# Fitting a nanobody to a TonB C-terminal domain

The surface this nanobody covers combines a helix near the target's N-terminus, a neighbouring hydrophobic patch, and a strand running into a charged C-terminal tail. The target is a TonB C-terminal domain-containing protein from Gammaproteobacteria.

Target sequence: MDNYLSRLHRHLSEHFKYPRRAKRRNIEGTPVVEFELDRNGKLISSNLSGSSDERLLDEAALAFIKESEPMPPVPDSMKGDRFSYTIPIRYELK

Starting nanobody: QVQLQESGGGLVQAGGSLRLSCAASEHTSSFYALGWFRQAPGKEREFVAAIFVRFDATYYADSVKGRFTISRDNAKRTQYLQMSSLKPEDTAVYYCAAMRRAATLYTEENYDYWGQGTQVTVSS

All structures and outcomes here come from computation, with no affinity ever measured. Residues are numbered sequentially along each chain, without an antibody numbering scheme. Each design changes the template, meaning the best binder so far, and target residues are always labelled as such.

## CDR2 and CDR3 along the helix

The first design is F52M+R54K+F55L+A57V. In the template, F52 lies against target H9, R10 and S13, and R54 hydrogen-bonds to the backbone of target R90. F55 nestles among target H9, L12, S13, F64, I87 and I89, while A57 grazes target H9. Once these changes are introduced, the binder is predicted to bind far more weakly. No reliable pose emerges. Losing two aromatic rings may matter, but no single change can be blamed.

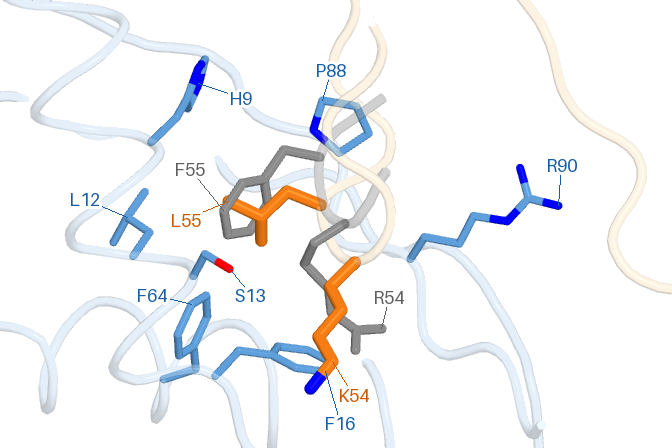
F55L and R54K near target H9, L12, F64 and R90, with old side chains in gray, new ones in orange and target residues in blue. These views use one predicted model apiece and draw its polar contacts as dashes; a bond that most other predictions lack is treated as absent in the text.

R101K alters a CDR3 residue with no lasting target contact. The variant is expected to be about as able to bind as the template. Lysine keeps the positive charge and also stays clear of the target.

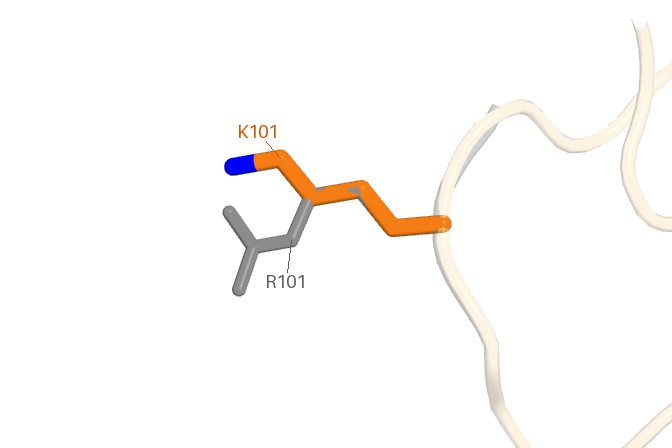
R101K, with no target residue near enough to draw.

A57D replaces the small side chain beside target H9. The binder bearing it falls far below the template in predicted binding. The model cannot place it confidently, which suggests that this spot lacks the room or the water exposure a carboxylate needs.

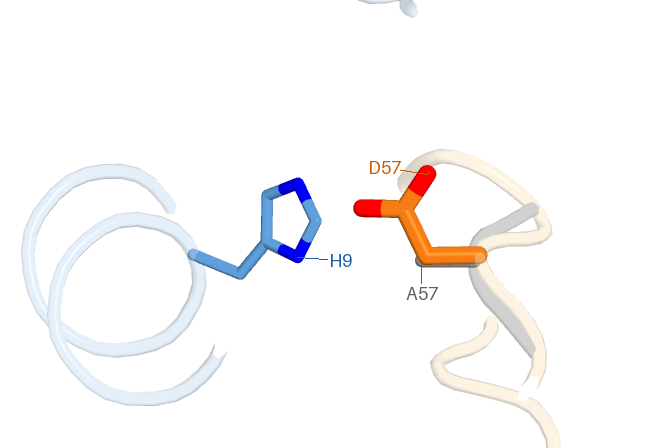
A57D laid onto the template's pose, beside target H9.

A103G removes a methyl group from a residue that only brushes target R10. Carrying it, the binder is essentially unchanged in predicted binding. Glycine keeps the same faint contact, so the methyl seems to add little.

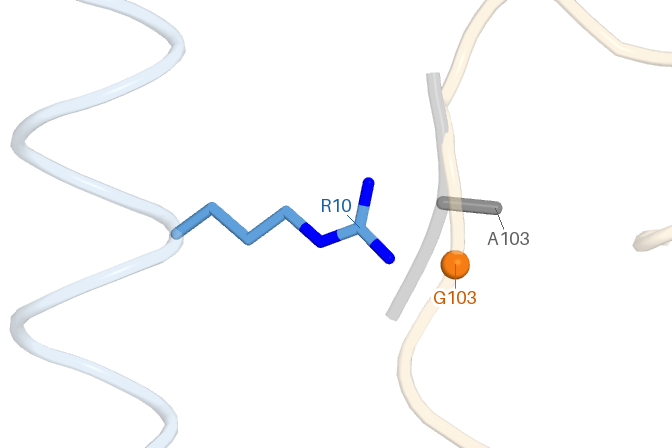
A103G beside target R10.

A103G+T104D+L105I+E108A reworks more of CDR3. A103 and T104 skim target R10, while L105 and E108 have no regular partner. With these changes, the binder is predicted to bind far more tightly, and it becomes the template. The changed residues make no new direct contacts, but binder Y59 gains hydrogen bonds to the backbone of target L5 and S6, and A57 settles against target H9. An acid near target R10 or a reshaped loop could help, though the contacts do not show which change is responsible.

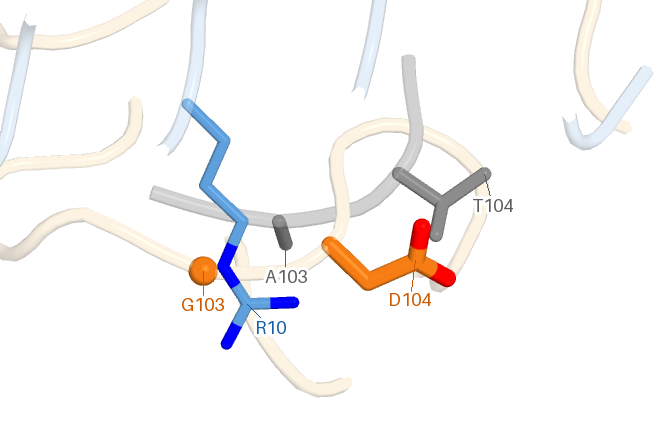
A103G and T104D near target R10.

## The hydrophobic patch and the helix face

S29G+F55L+D56G+A57G shrinks several interface residues. S29 touches target E92, F55 fills the hydrophobic patch, D56 forms a salt bridge with target R90, and A57 meets target H9. This variant is expected to be far less able to bind. Leucine still reaches the patch but misses target I87, and the glycines give up the salt bridge and most of their packing. Lost contacts and a floppier backbone may both contribute.

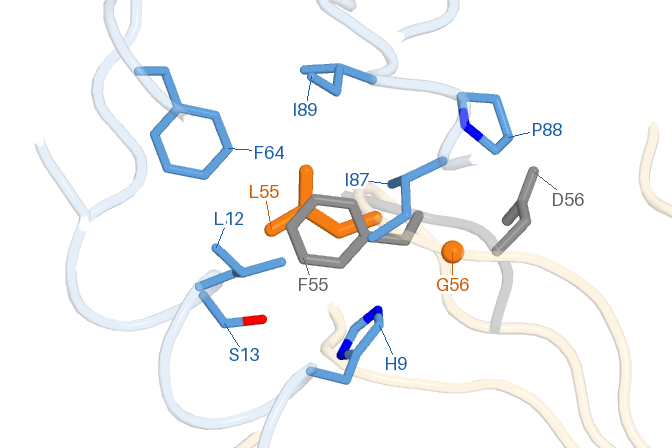
F55L and D56G near target L12, F64, I87 and I89.

Y59H changes a ring that rests on target S6 and hydrogen-bonds to target H9 and the backbone of target L5 and S6. The binder bearing it outperforms the template in predicted binding and takes its place. Histidine loses the backbone bonds but keeps the bond to target H9 and packs against both target L5 and S6. Binder Y106 now reaches target S6 too, so the smaller ring may allow a closer fit.

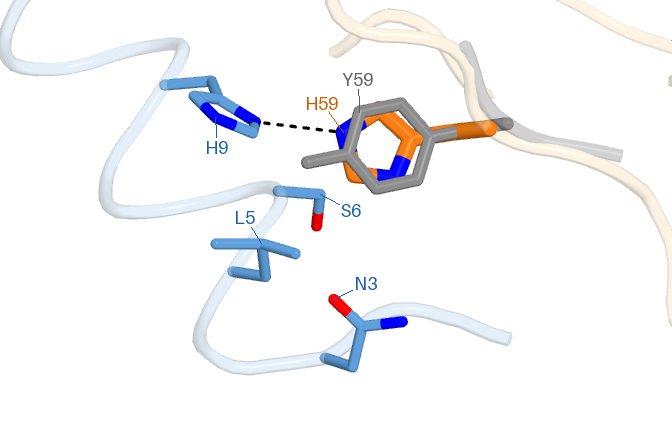
Y59H among target N3, L5, S6 and H9.

F52W enlarges the ring lying on target H9 and R10. Carrying it, the binder is severely impaired in predicted binding. Tryptophan contacts target S6 and H9 but leaves R10, and binder H59 switches its hydrogen bond from target H9 to S6. The larger ring appears to disturb its neighbour.

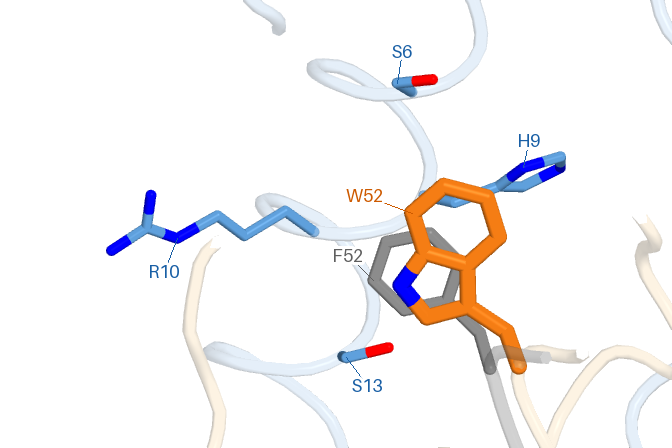
F52W beside target S6, H9, R10 and S13.

F52L+D56Q+A57L+D104E alters F52 and A57, which both touch target H9, along with the salt-bridging D56 and D104 at the edge of target R10. With these in place, the binder is predicted to be far weaker. No dependable pose is found, so a lost ring, a lost charge and crowding at position 57 all remain possible causes.

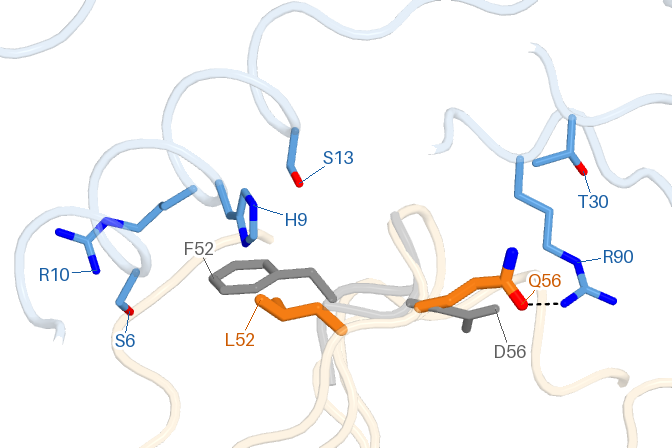
F52L and D56Q near target H9, R10, S13 and R90.

F55W+A57G+H59N+G103S changes F55 in the patch, A57 and H59 beside target H9, and G103 near target R10. The variant is expected to be much less able to bind. Tryptophan keeps the patch contacts and extends to target H9 and F16, but G57 loses touch and N59 only grazes target L5. Extra contact in the patch may not make up for a looser hold on the helix.

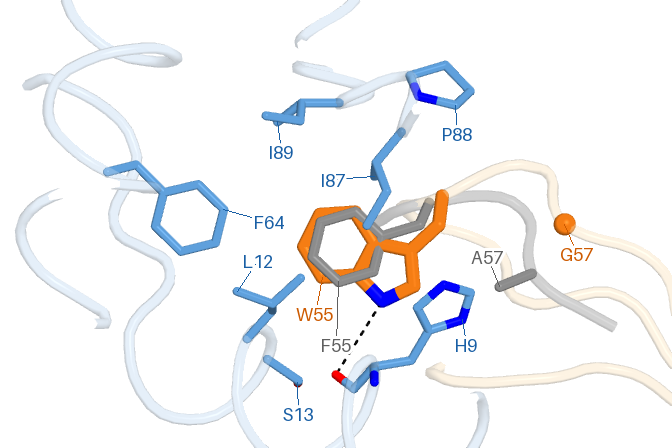
F55W and A57G near target H9, L12, F64 and I89.

## The rim of the interface

Y32Q replaces a CDR1 ring that leans on target S13. The binder bearing it surpasses the template in predicted binding and is carried forward. Glutamine hardly meets target S13, and binder A102 now packs there. Binder S29 and R54 gain hydrogen bonds to the backbone of target L93 and E92, respectively. Removing bulk may let the loops settle against both helix and tail.

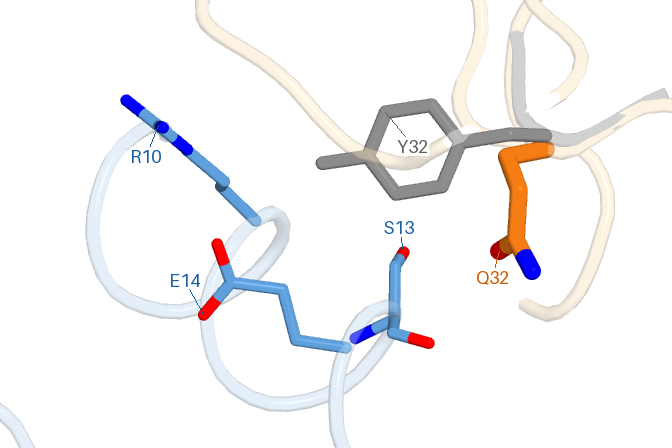
Y32Q near target R10, S13 and E14.

D104Y swaps the acid bordering target R10 for an aromatic ring. Carrying it, the binder is impaired in predicted binding. Tyrosine reaches target D2, while binder R54 loses its bond to the backbone of target E92. The new contact may be a poor trade for a negative charge near an arginine.

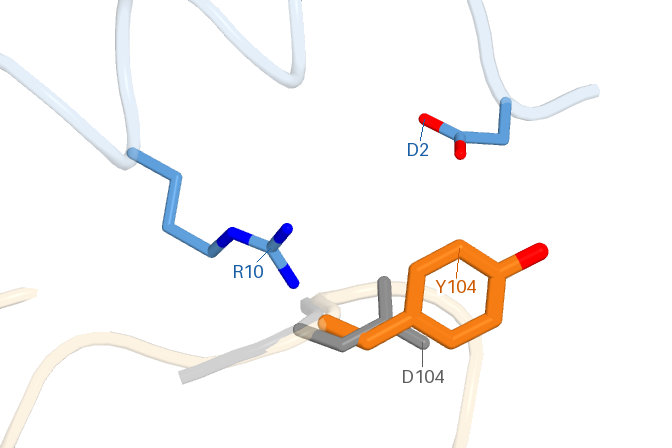
D104Y with target D2 and R10.

F52L, now alone, replaces the ring on target H9 and R10. Once it is introduced, the binder is predicted to be far weaker. Leucine touches both and adds target S13, but binder H59 loses its bond to target H9 and its packing on target L5. Since tryptophan also breaks that bond, phenylalanine's particular size and flat shape seem to support this cluster.

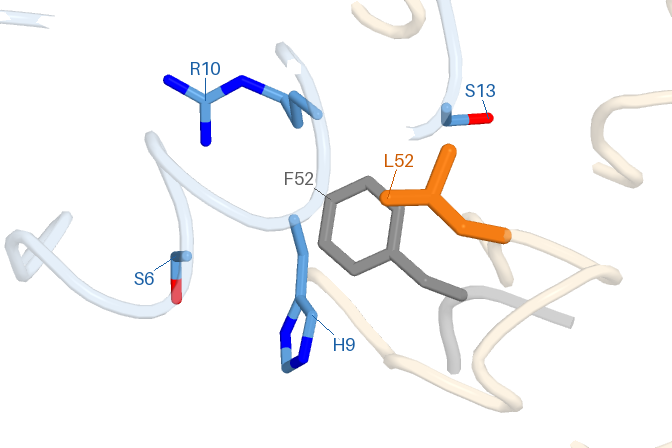
F52L beside target S6, H9, R10 and S13.

G103A restores the methyl at a position just within reach of target R10. The variant is expected to bind about as well as the template, which keeps its glycine. The contact remains faint, again suggesting that either small residue will do.

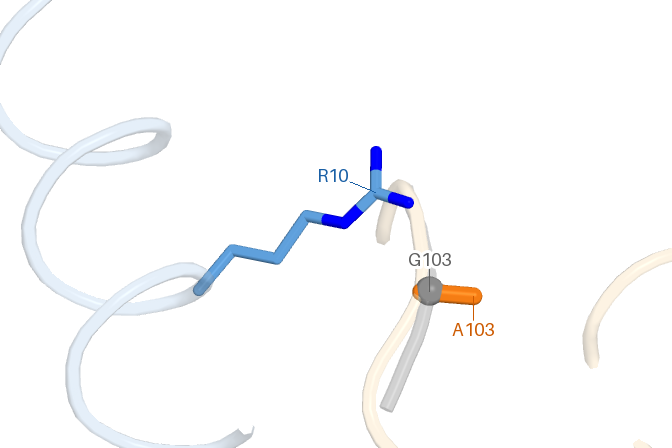
G103A beside target R10.

## Around the target's N-terminus

Y106N removes a CDR3 ring that rests on target M1 and S6. The binder bearing it trails the template in predicted binding. Asparagine makes no lasting contact, and binder R54 loses hydrogen bonds to the tail's backbone. Binder D104 gains a salt bridge with target R10, which apparently cannot offset those losses.

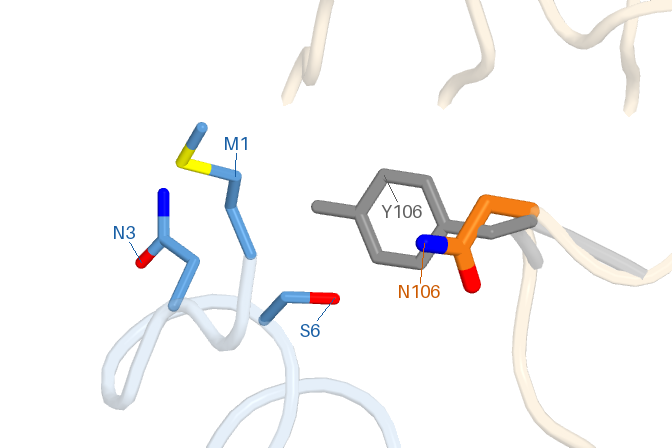
Y106N near target M1, N3 and S6.

Q32N+H59Y+Y106F+A108P changes Q32 at the edge of target S13, H59 on target L5, S6 and H9, Y106 on target M1 and S6, and the noncontacting A108. Carrying these, the binder is about level with the template in predicted binding and does not replace it. Y59 recovers its backbone hydrogen bonds, while F106 keeps target S6 but loses M1. Since histidine beat tyrosine earlier, gains and losses may be cancelling here.

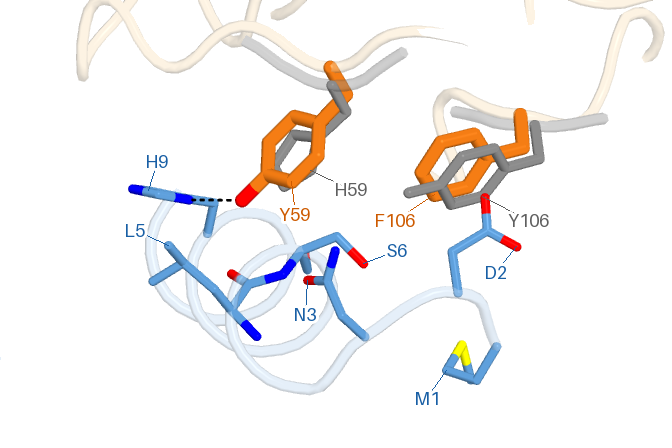
H59Y and Y106F near target M1, L5, S6 and H9.

## What this target wants

The best design is Y32Q+Y59H+A103G+T104D+L105I+E108A, predicted to bind far better than the starting nanobody and modelled with a confident interface.

Final nanobody: QVQLQESGGGLVQAGGSLRLSCAASEHTSSFQALGWFRQAPGKEREFVAAIFVRFDATHYADSVKGRFTISRDNAKRTQYLQMSSLKPEDTAVYYCAAMRRAGDIYTAENYDYWGQGTQVTVSS

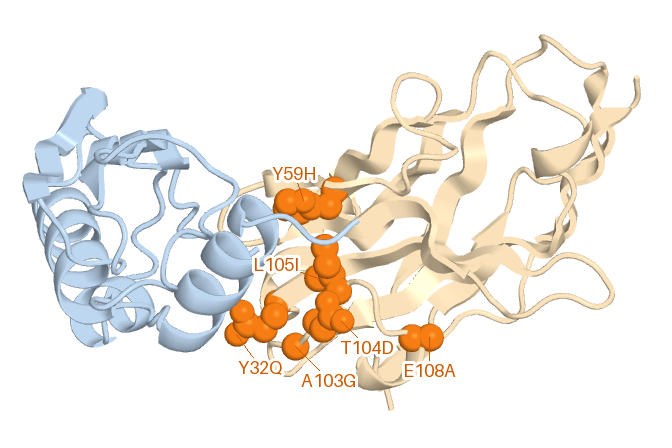
The final complex, with the target in pale blue, the binder in pale orange and side chains that differ from the start as orange spheres.

The predictions favor keeping the CDR2 core. Around target H9, that means phenylalanine at binder position 52, alanine at 57 and a hydrogen-bonding ring at 59, preferably histidine. F55 fills the hydrophobic patch, while R54 and D56 hold the backbone and side chain of target R90. These three are changed only in combinations, so their individual importance is less certain. Binder H27, S29, R72 and N74 complete the hold on the tail.

At the rim, the predictions favor glutamine over tyrosine at 32, aspartate over tyrosine at 104, and an aromatic ring at 106. Positions 101 and 103 tolerate conservative swaps. The clearest things to avoid are leucine or tryptophan at 52, an acid at 57, and asparagine in place of the ring at 106.